Designing a minibinder against D-ribose pyranase

A tyrosine, with its broad ring and polar tip, lies at the middle of the mostly helical site considered here, on D-ribose pyranase from Mycoplasmopsis pulmonis. Every structure and binding verdict below comes from computation, not experiment.

Target sequence: MYNQDFQIINTTLNETLSRIQTNQKIVVCDPYFPIPVGANILDLSLIANVPSFKQLMFLIIENLHIKALVLSNEIKEHNYDYLAYLISSKLPISLSNNFEEFKYLSSQNDVVLYVRVGELTPFSNTIVVAGKA

Starting binder, 65 residues: SEREDLEALFEELLAEVQQEAERRAEEYGEDEEMVPLLRDPEFQKELKKSFFEIERLRRRLRRQQ

That tyrosine is the target's Tyr85, and the binder's third helix runs across it. Each variant is compared with the parent sequence, the best design so far. Mutations always refer to the binder.

A quick pass on S50L predicts a large loss of binding. The binder's Ser50 rests against target Tyr85, but with leucine there is no reliable bound arrangement. A branched, greasy side chain may be a poor match for a spot bordered by the target's charged Lys54 and Asp81.

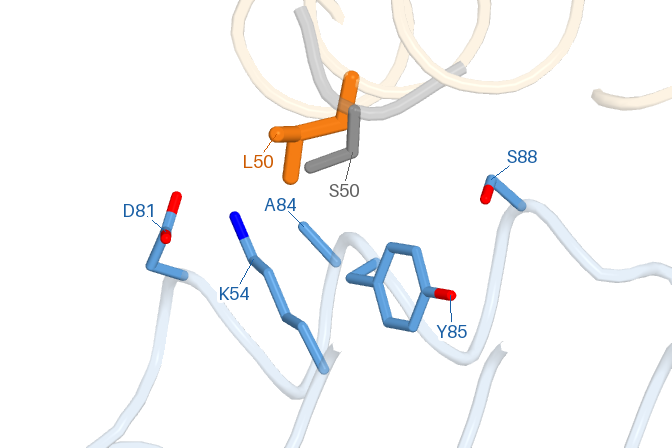
S50L near target Lys54, Asp81 and Tyr85, with the old side chain gray, the new one orange and target residues blue. The close-ups each come from a single predicted structure, whose polar contacts are dashed; the text counts only contacts that most of the models share.

L61Q probably makes no difference to binding. The binder's Leu61 leans on target Phe6, whereas glutamine only grazes Phe6, Phe58 and Glu62. The salt bridge from binder Arg60 to target Asp5 also goes, so neither contact seems essential. The parent stays.

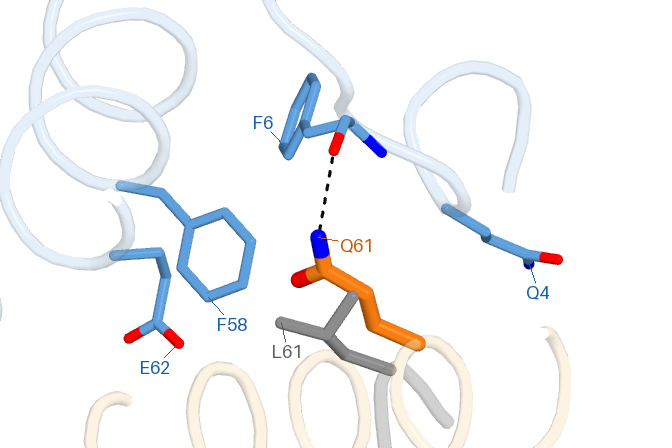
L61Q beside target Phe6, Phe58 and Glu62.

For the S50N variant, the interface is predicted to bind far better. Asparagine keeps serine's contact with target Tyr85, adds Ala84, and hydrogen-bonds to Lys54 and to both the side chain and backbone of Asp81. Its amide can donate and accept hydrogen bonds, which plausibly suits this polar spot as leucine cannot. Binder Lys49 and Glu53 also gain salt bridges to target Asp81 and Lys54, respectively. This becomes the parent sequence.

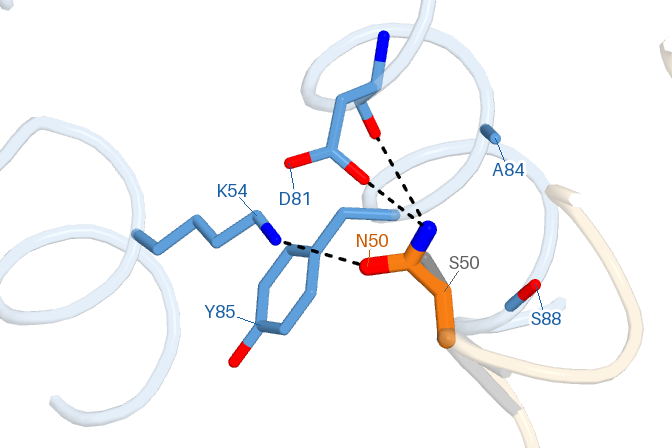
S50N among target Lys54, Asp81, Ala84 and Tyr85.

Per the model, L47Y probably impairs recognition of the target severely. The binder's Leu47 nestles against target Ala84 and Ile87, with a backbone hydrogen bond to Ser88. Tyrosine yields no dependable complex, perhaps because its long, rigid ring cannot fit there.

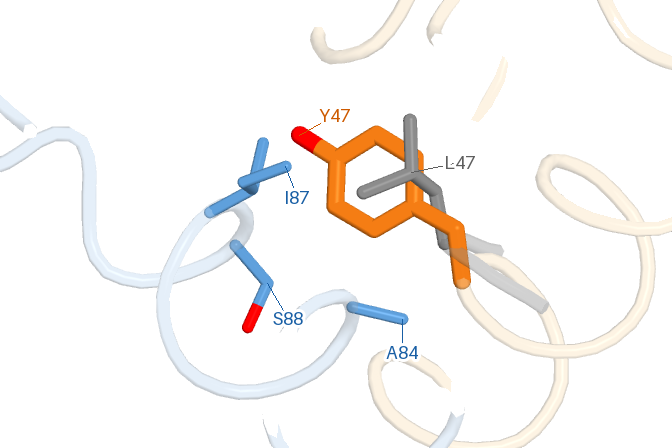
L47Y facing target Ala84, Ile87 and Ser88.

The predicted consequence of L37E is weakened binding. The binder's Leu37 lies along target Lys76, and glutamate keeps that contact while adding a salt bridge. However, binder Glu33 loses its own bridge to Lys76, and binder Asp31 loses its hydrogen bond to the backbone of target Leu95. The new charge pair seems to displace an existing one.

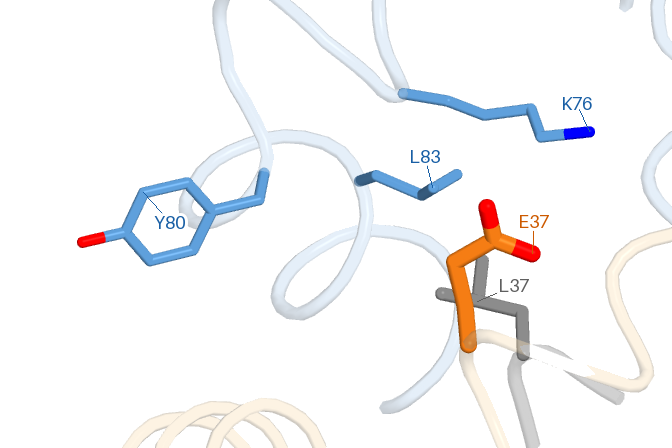
L37E near target Lys76, Tyr80 and Leu83.

On a quick computed pass, L47F seems to hurt binding badly. Leucine's fit against target Ala84 and Ile87 again gives way to no trustworthy bound structure. Phenylalanine lacks tyrosine's hydroxyl, so the bulk or shape of the ring is the likelier problem.

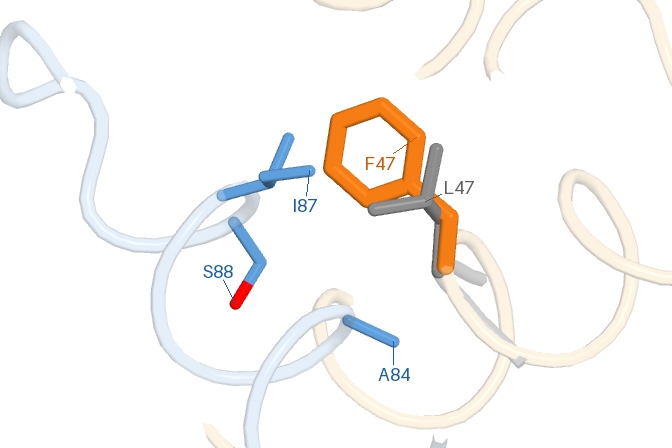
L47F facing target Ala84, Ile87 and Ser88.

D31V probably impairs binding greatly, according to the prediction. From a binder loop, Asp31 hydrogen-bonds to the backbone of target Leu95. Valine has no polar side-chain atoms and only brushes that residue, and binder Leu37 comes away from target Lys76. The aspartate may hold this end of the binder in place.

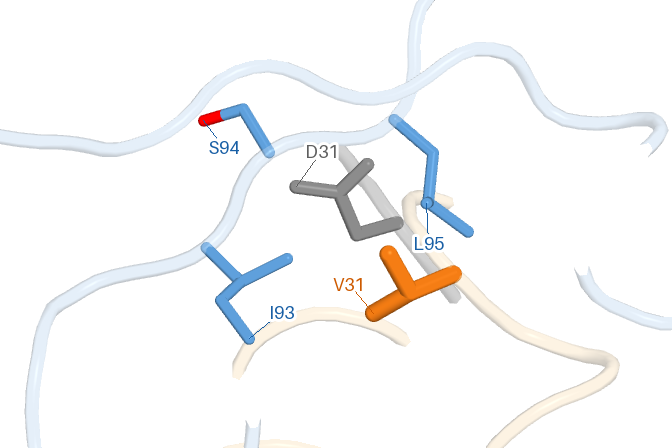
D31V beside target Ile93, Ser94 and Leu95.

For the Q64N variant, the modelled interface binds no differently. The binder's Gln64 only skims target Asn3, Asp5 and Phe6, and the shorter asparagine makes no lasting contact. There is apparently little to lose here, and the parent stays.

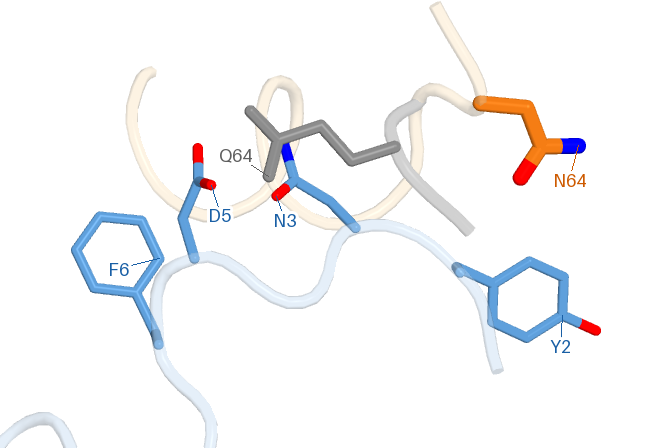
Q64N near target Asn3, Asp5 and Phe6.

Per the model, I54F probably enhances recognition of the target. The binder's Ile54 touches target Tyr85 and Ser88. Phenylalanine keeps both and reaches Phe58, Ile61 and Ser89, so its ring appears to fill a largely hydrophobic space that isoleucine leaves open. Binder Glu53 also settles against Tyr85. I54F joins S50N in the parent sequence.

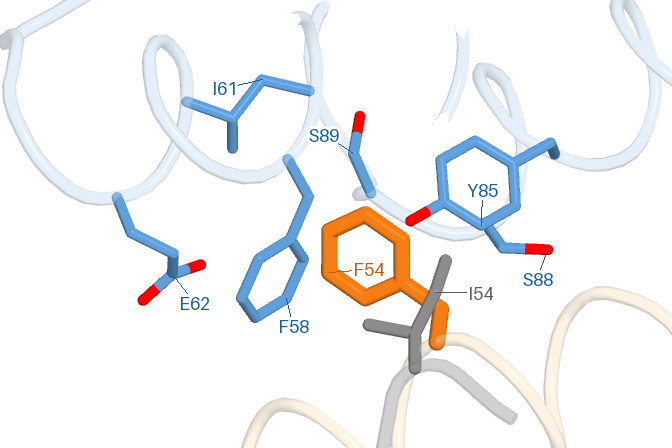
I54F among target Phe58, Ile61, Tyr85, Ser88 and Ser89.

The expected consequence of N50S+F54R+Q64R is weakened binding. Serine gives up the hydrogen bonds of binder Asn50. Arginine at binder position 54 gains a salt bridge to target Glu62 but leaves Phe58 and Ile61, while binder Arg64 finds no stable partner. Changes at 50 and 54 both undo earlier gains, though their shares of the loss cannot be separated.

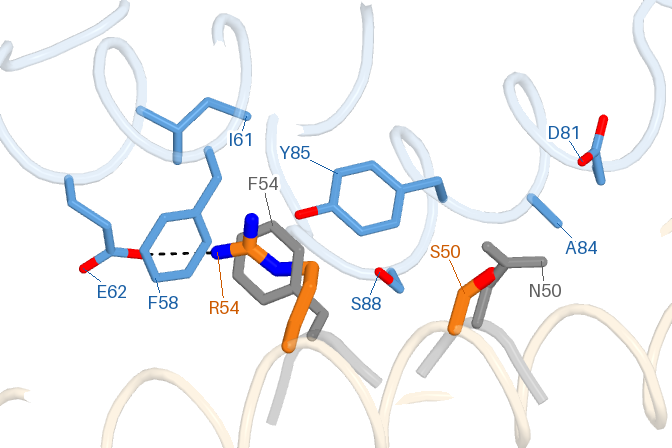
F54R and N50S near target Phe58, Ile61, Glu62, Asp81 and Tyr85.

A quick pass on L57S predicts a binding-neutral change. Serine still touches target Phe6 and Phe58, as the binder's Leu57 does, although binder Arg62 loses its salt bridge to target Glu62. A large hydrophobic side chain seems unnecessary here. The parent is retained.

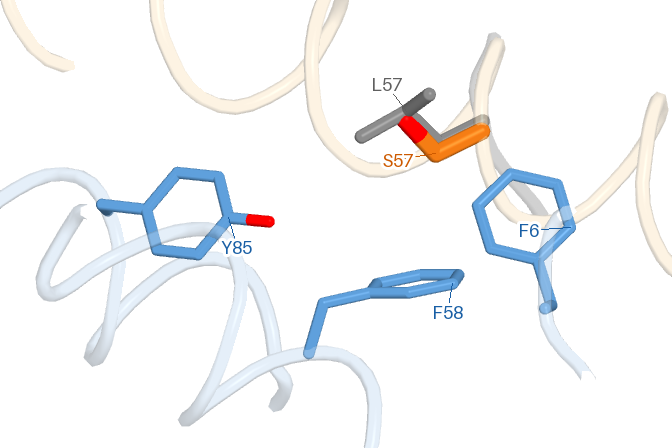
L57S beside target Phe6, Phe58 and Tyr85.

F43Y+F54I+L61T probably impairs binding sharply in the model. Binder Tyr43 keeps phenylalanine's contacts with target Tyr80, Leu83, Ala84 and Ile87, and hydrogen-bonds to the backbone of Tyr80 and Ala84. Binder Ile54 no longer reaches target Phe58, Ile61 or Ser89, and binder Thr61 scarcely meets target Phe6. Losing the ring at 54 probably contributes, but the tyrosine cannot be judged alone.

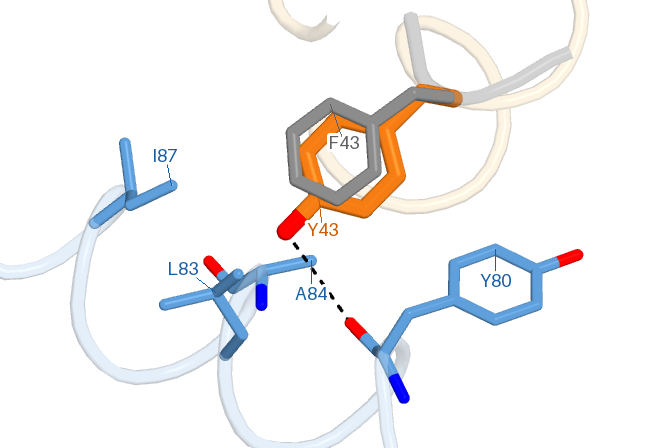
F43Y against target Tyr80, Leu83, Ala84 and Ile87.

For the E42Y+N50S+Q65F variant, the computed interface binds far worse. Binder Tyr42, like the glutamate before it, only grazes target Tyr80, and binder Phe65 gains a contact with target Met1. Binder Ser50 loses the hydrogen bonds to target Lys54 and Asp81, and the bridge from binder Lys49 to Asp81 disappears. That polar network is the likeliest cause, though it is not isolated here.

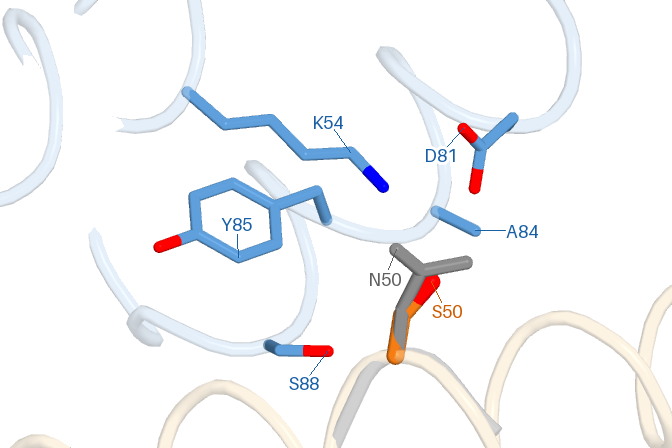
N50S among target Lys54, Asp81, Ala84 and Tyr85.

Per the model, E16L+L37M+Q64F probably impairs recognition of the target. Binder Leu16 loses glutamate's faint contact with target Lys90. Binder Met37 keeps target Lys76 and adds Leu83, and binder Phe64 meets target Tyr2 and Asn3. Meanwhile, binder Met34 and Phe43 lose contact with target Ile87 and Leu83, respectively. New contacts may come at the expense of established ones, but no single mutation can be blamed.

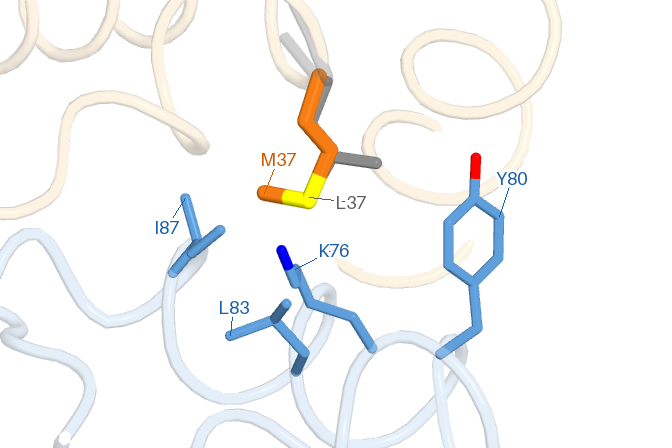
L37M near target Lys76, Tyr80, Leu83 and Ile87.

The predicted consequence of A8R+L13F+E46V is strengthened binding. Binder position 8 has no steady target contact before or after. Binder Phe13 extends leucine's contact with target Lys90 to Ile87 and Ser88. Binder Val46 stays against target Tyr80 and Asp81 while removing a negative charge beside that aspartate. Relief of repulsion and broader packing are both plausible explanations. All three mutations enter the parent sequence.

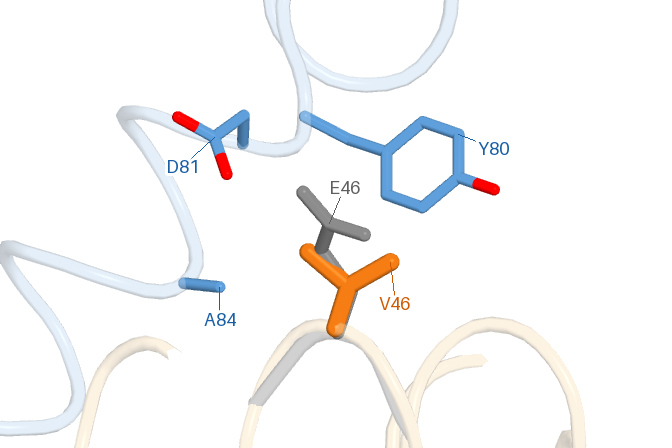
E46V beside target Tyr80, Asp81 and Ala84.

On a quick computed pass, E11P+R60A+L61Y seems to help binding. Binder Tyr61 keeps leucine's contacts with target Phe6, Phe58 and Glu62, and trades those with Tyr2 and Asn3 for a hydrogen bond to Asn63. Binder Ala60 gives up arginine's hold on target Asn3 and most of its contact with Phe6. Binder position 11 stays off the interface, so contacts cannot explain any effect of proline, which usually disrupts helices. The tyrosine is an appealing but unproven explanation, and all three are carried forward.

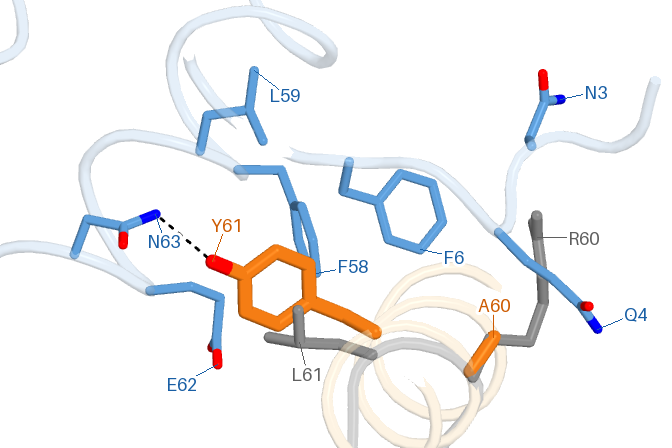
L61Y and R60A near target Phe6, Phe58, Glu62 and Asn63.

R62K probably makes no difference to predicted binding. The binder's Arg62 forms a salt bridge with target Glu62, whereas lysine has no lasting contact. This peripheral pair seems dispensable, and the parent keeps arginine.

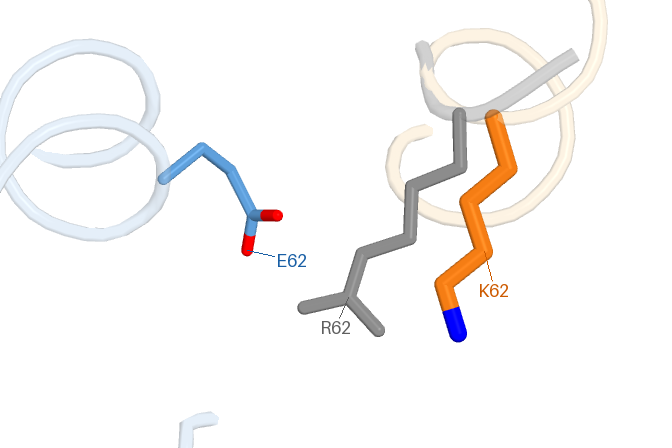
R62K opposite target Glu62.

For the F13L variant, the interface is expected to bind no differently. Leucine retains target Lys90 but loses the ring's contacts with Ile87 and Ser88. This hints that the earlier gain from A8R+L13F+E46V owes more to its other mutations, with E46V the likelier on chemical grounds. The parent keeps Phe13.

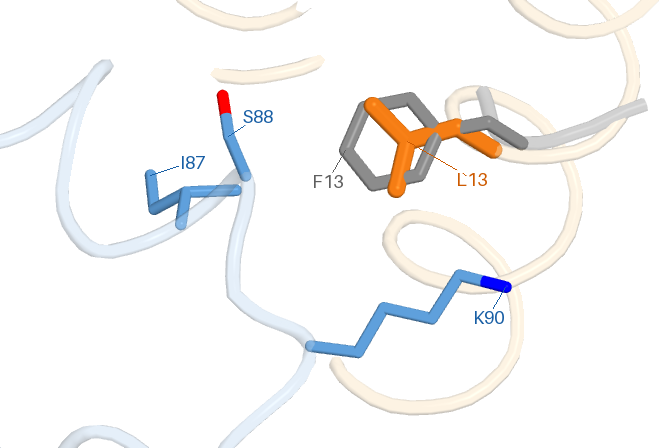
F13L near target Ile87, Ser88 and Lys90.

The best design overall carries A8R+E11P+L13F+E46V+S50N+I54F+R60A+L61Y. It is predicted to bind far better than the starting design, with a confidently modelled interface.

Final sequence: SEREDLERLFPEFLAEVQQEAERRAEEYGEDEEMVPLLRDPEFQKVLKKNFFEFERLRRAYRRQQ

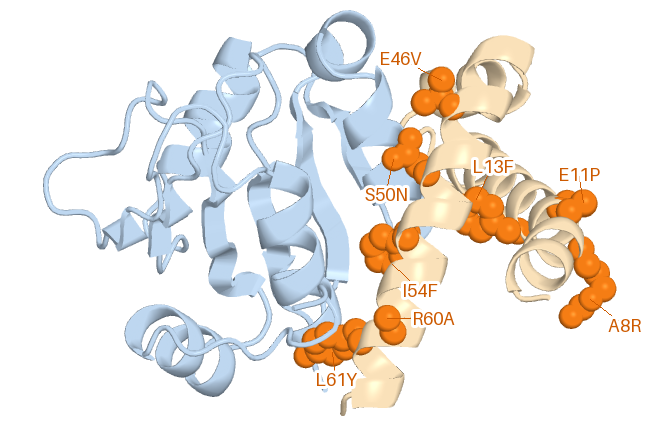
The whole final complex, with the target pale blue, the binder pale orange and side chains that differ from the start as orange spheres.

The predictions favor a binder that matches both the polar and the hydrophobic ground around target Tyr85. The clearest preferences are asparagine at binder position 50, hydrogen-bonding to target Lys54 and Asp81, and phenylalanine at 54, reaching target Phe58 and Ile61. They also favor leucine at binder position 47, against target Ala84 and Ile87, and aspartate at 31, gripping the backbone of target Leu95. Binder Phe43 remains against target Tyr80, though it is never tested alone. Support for an uncharged residue at binder position 46 and tyrosine at 61 comes only from combined mutations.

The predictions disfavor aromatic rings at binder position 47, leucine or serine at 50, valine at 31, and glutamate at 37, where Glu33 already pairs with target Lys76. Binder positions 13, 57, 62 and 64 tolerate the single substitutions tried, which makes them the likelier places for further adjustment.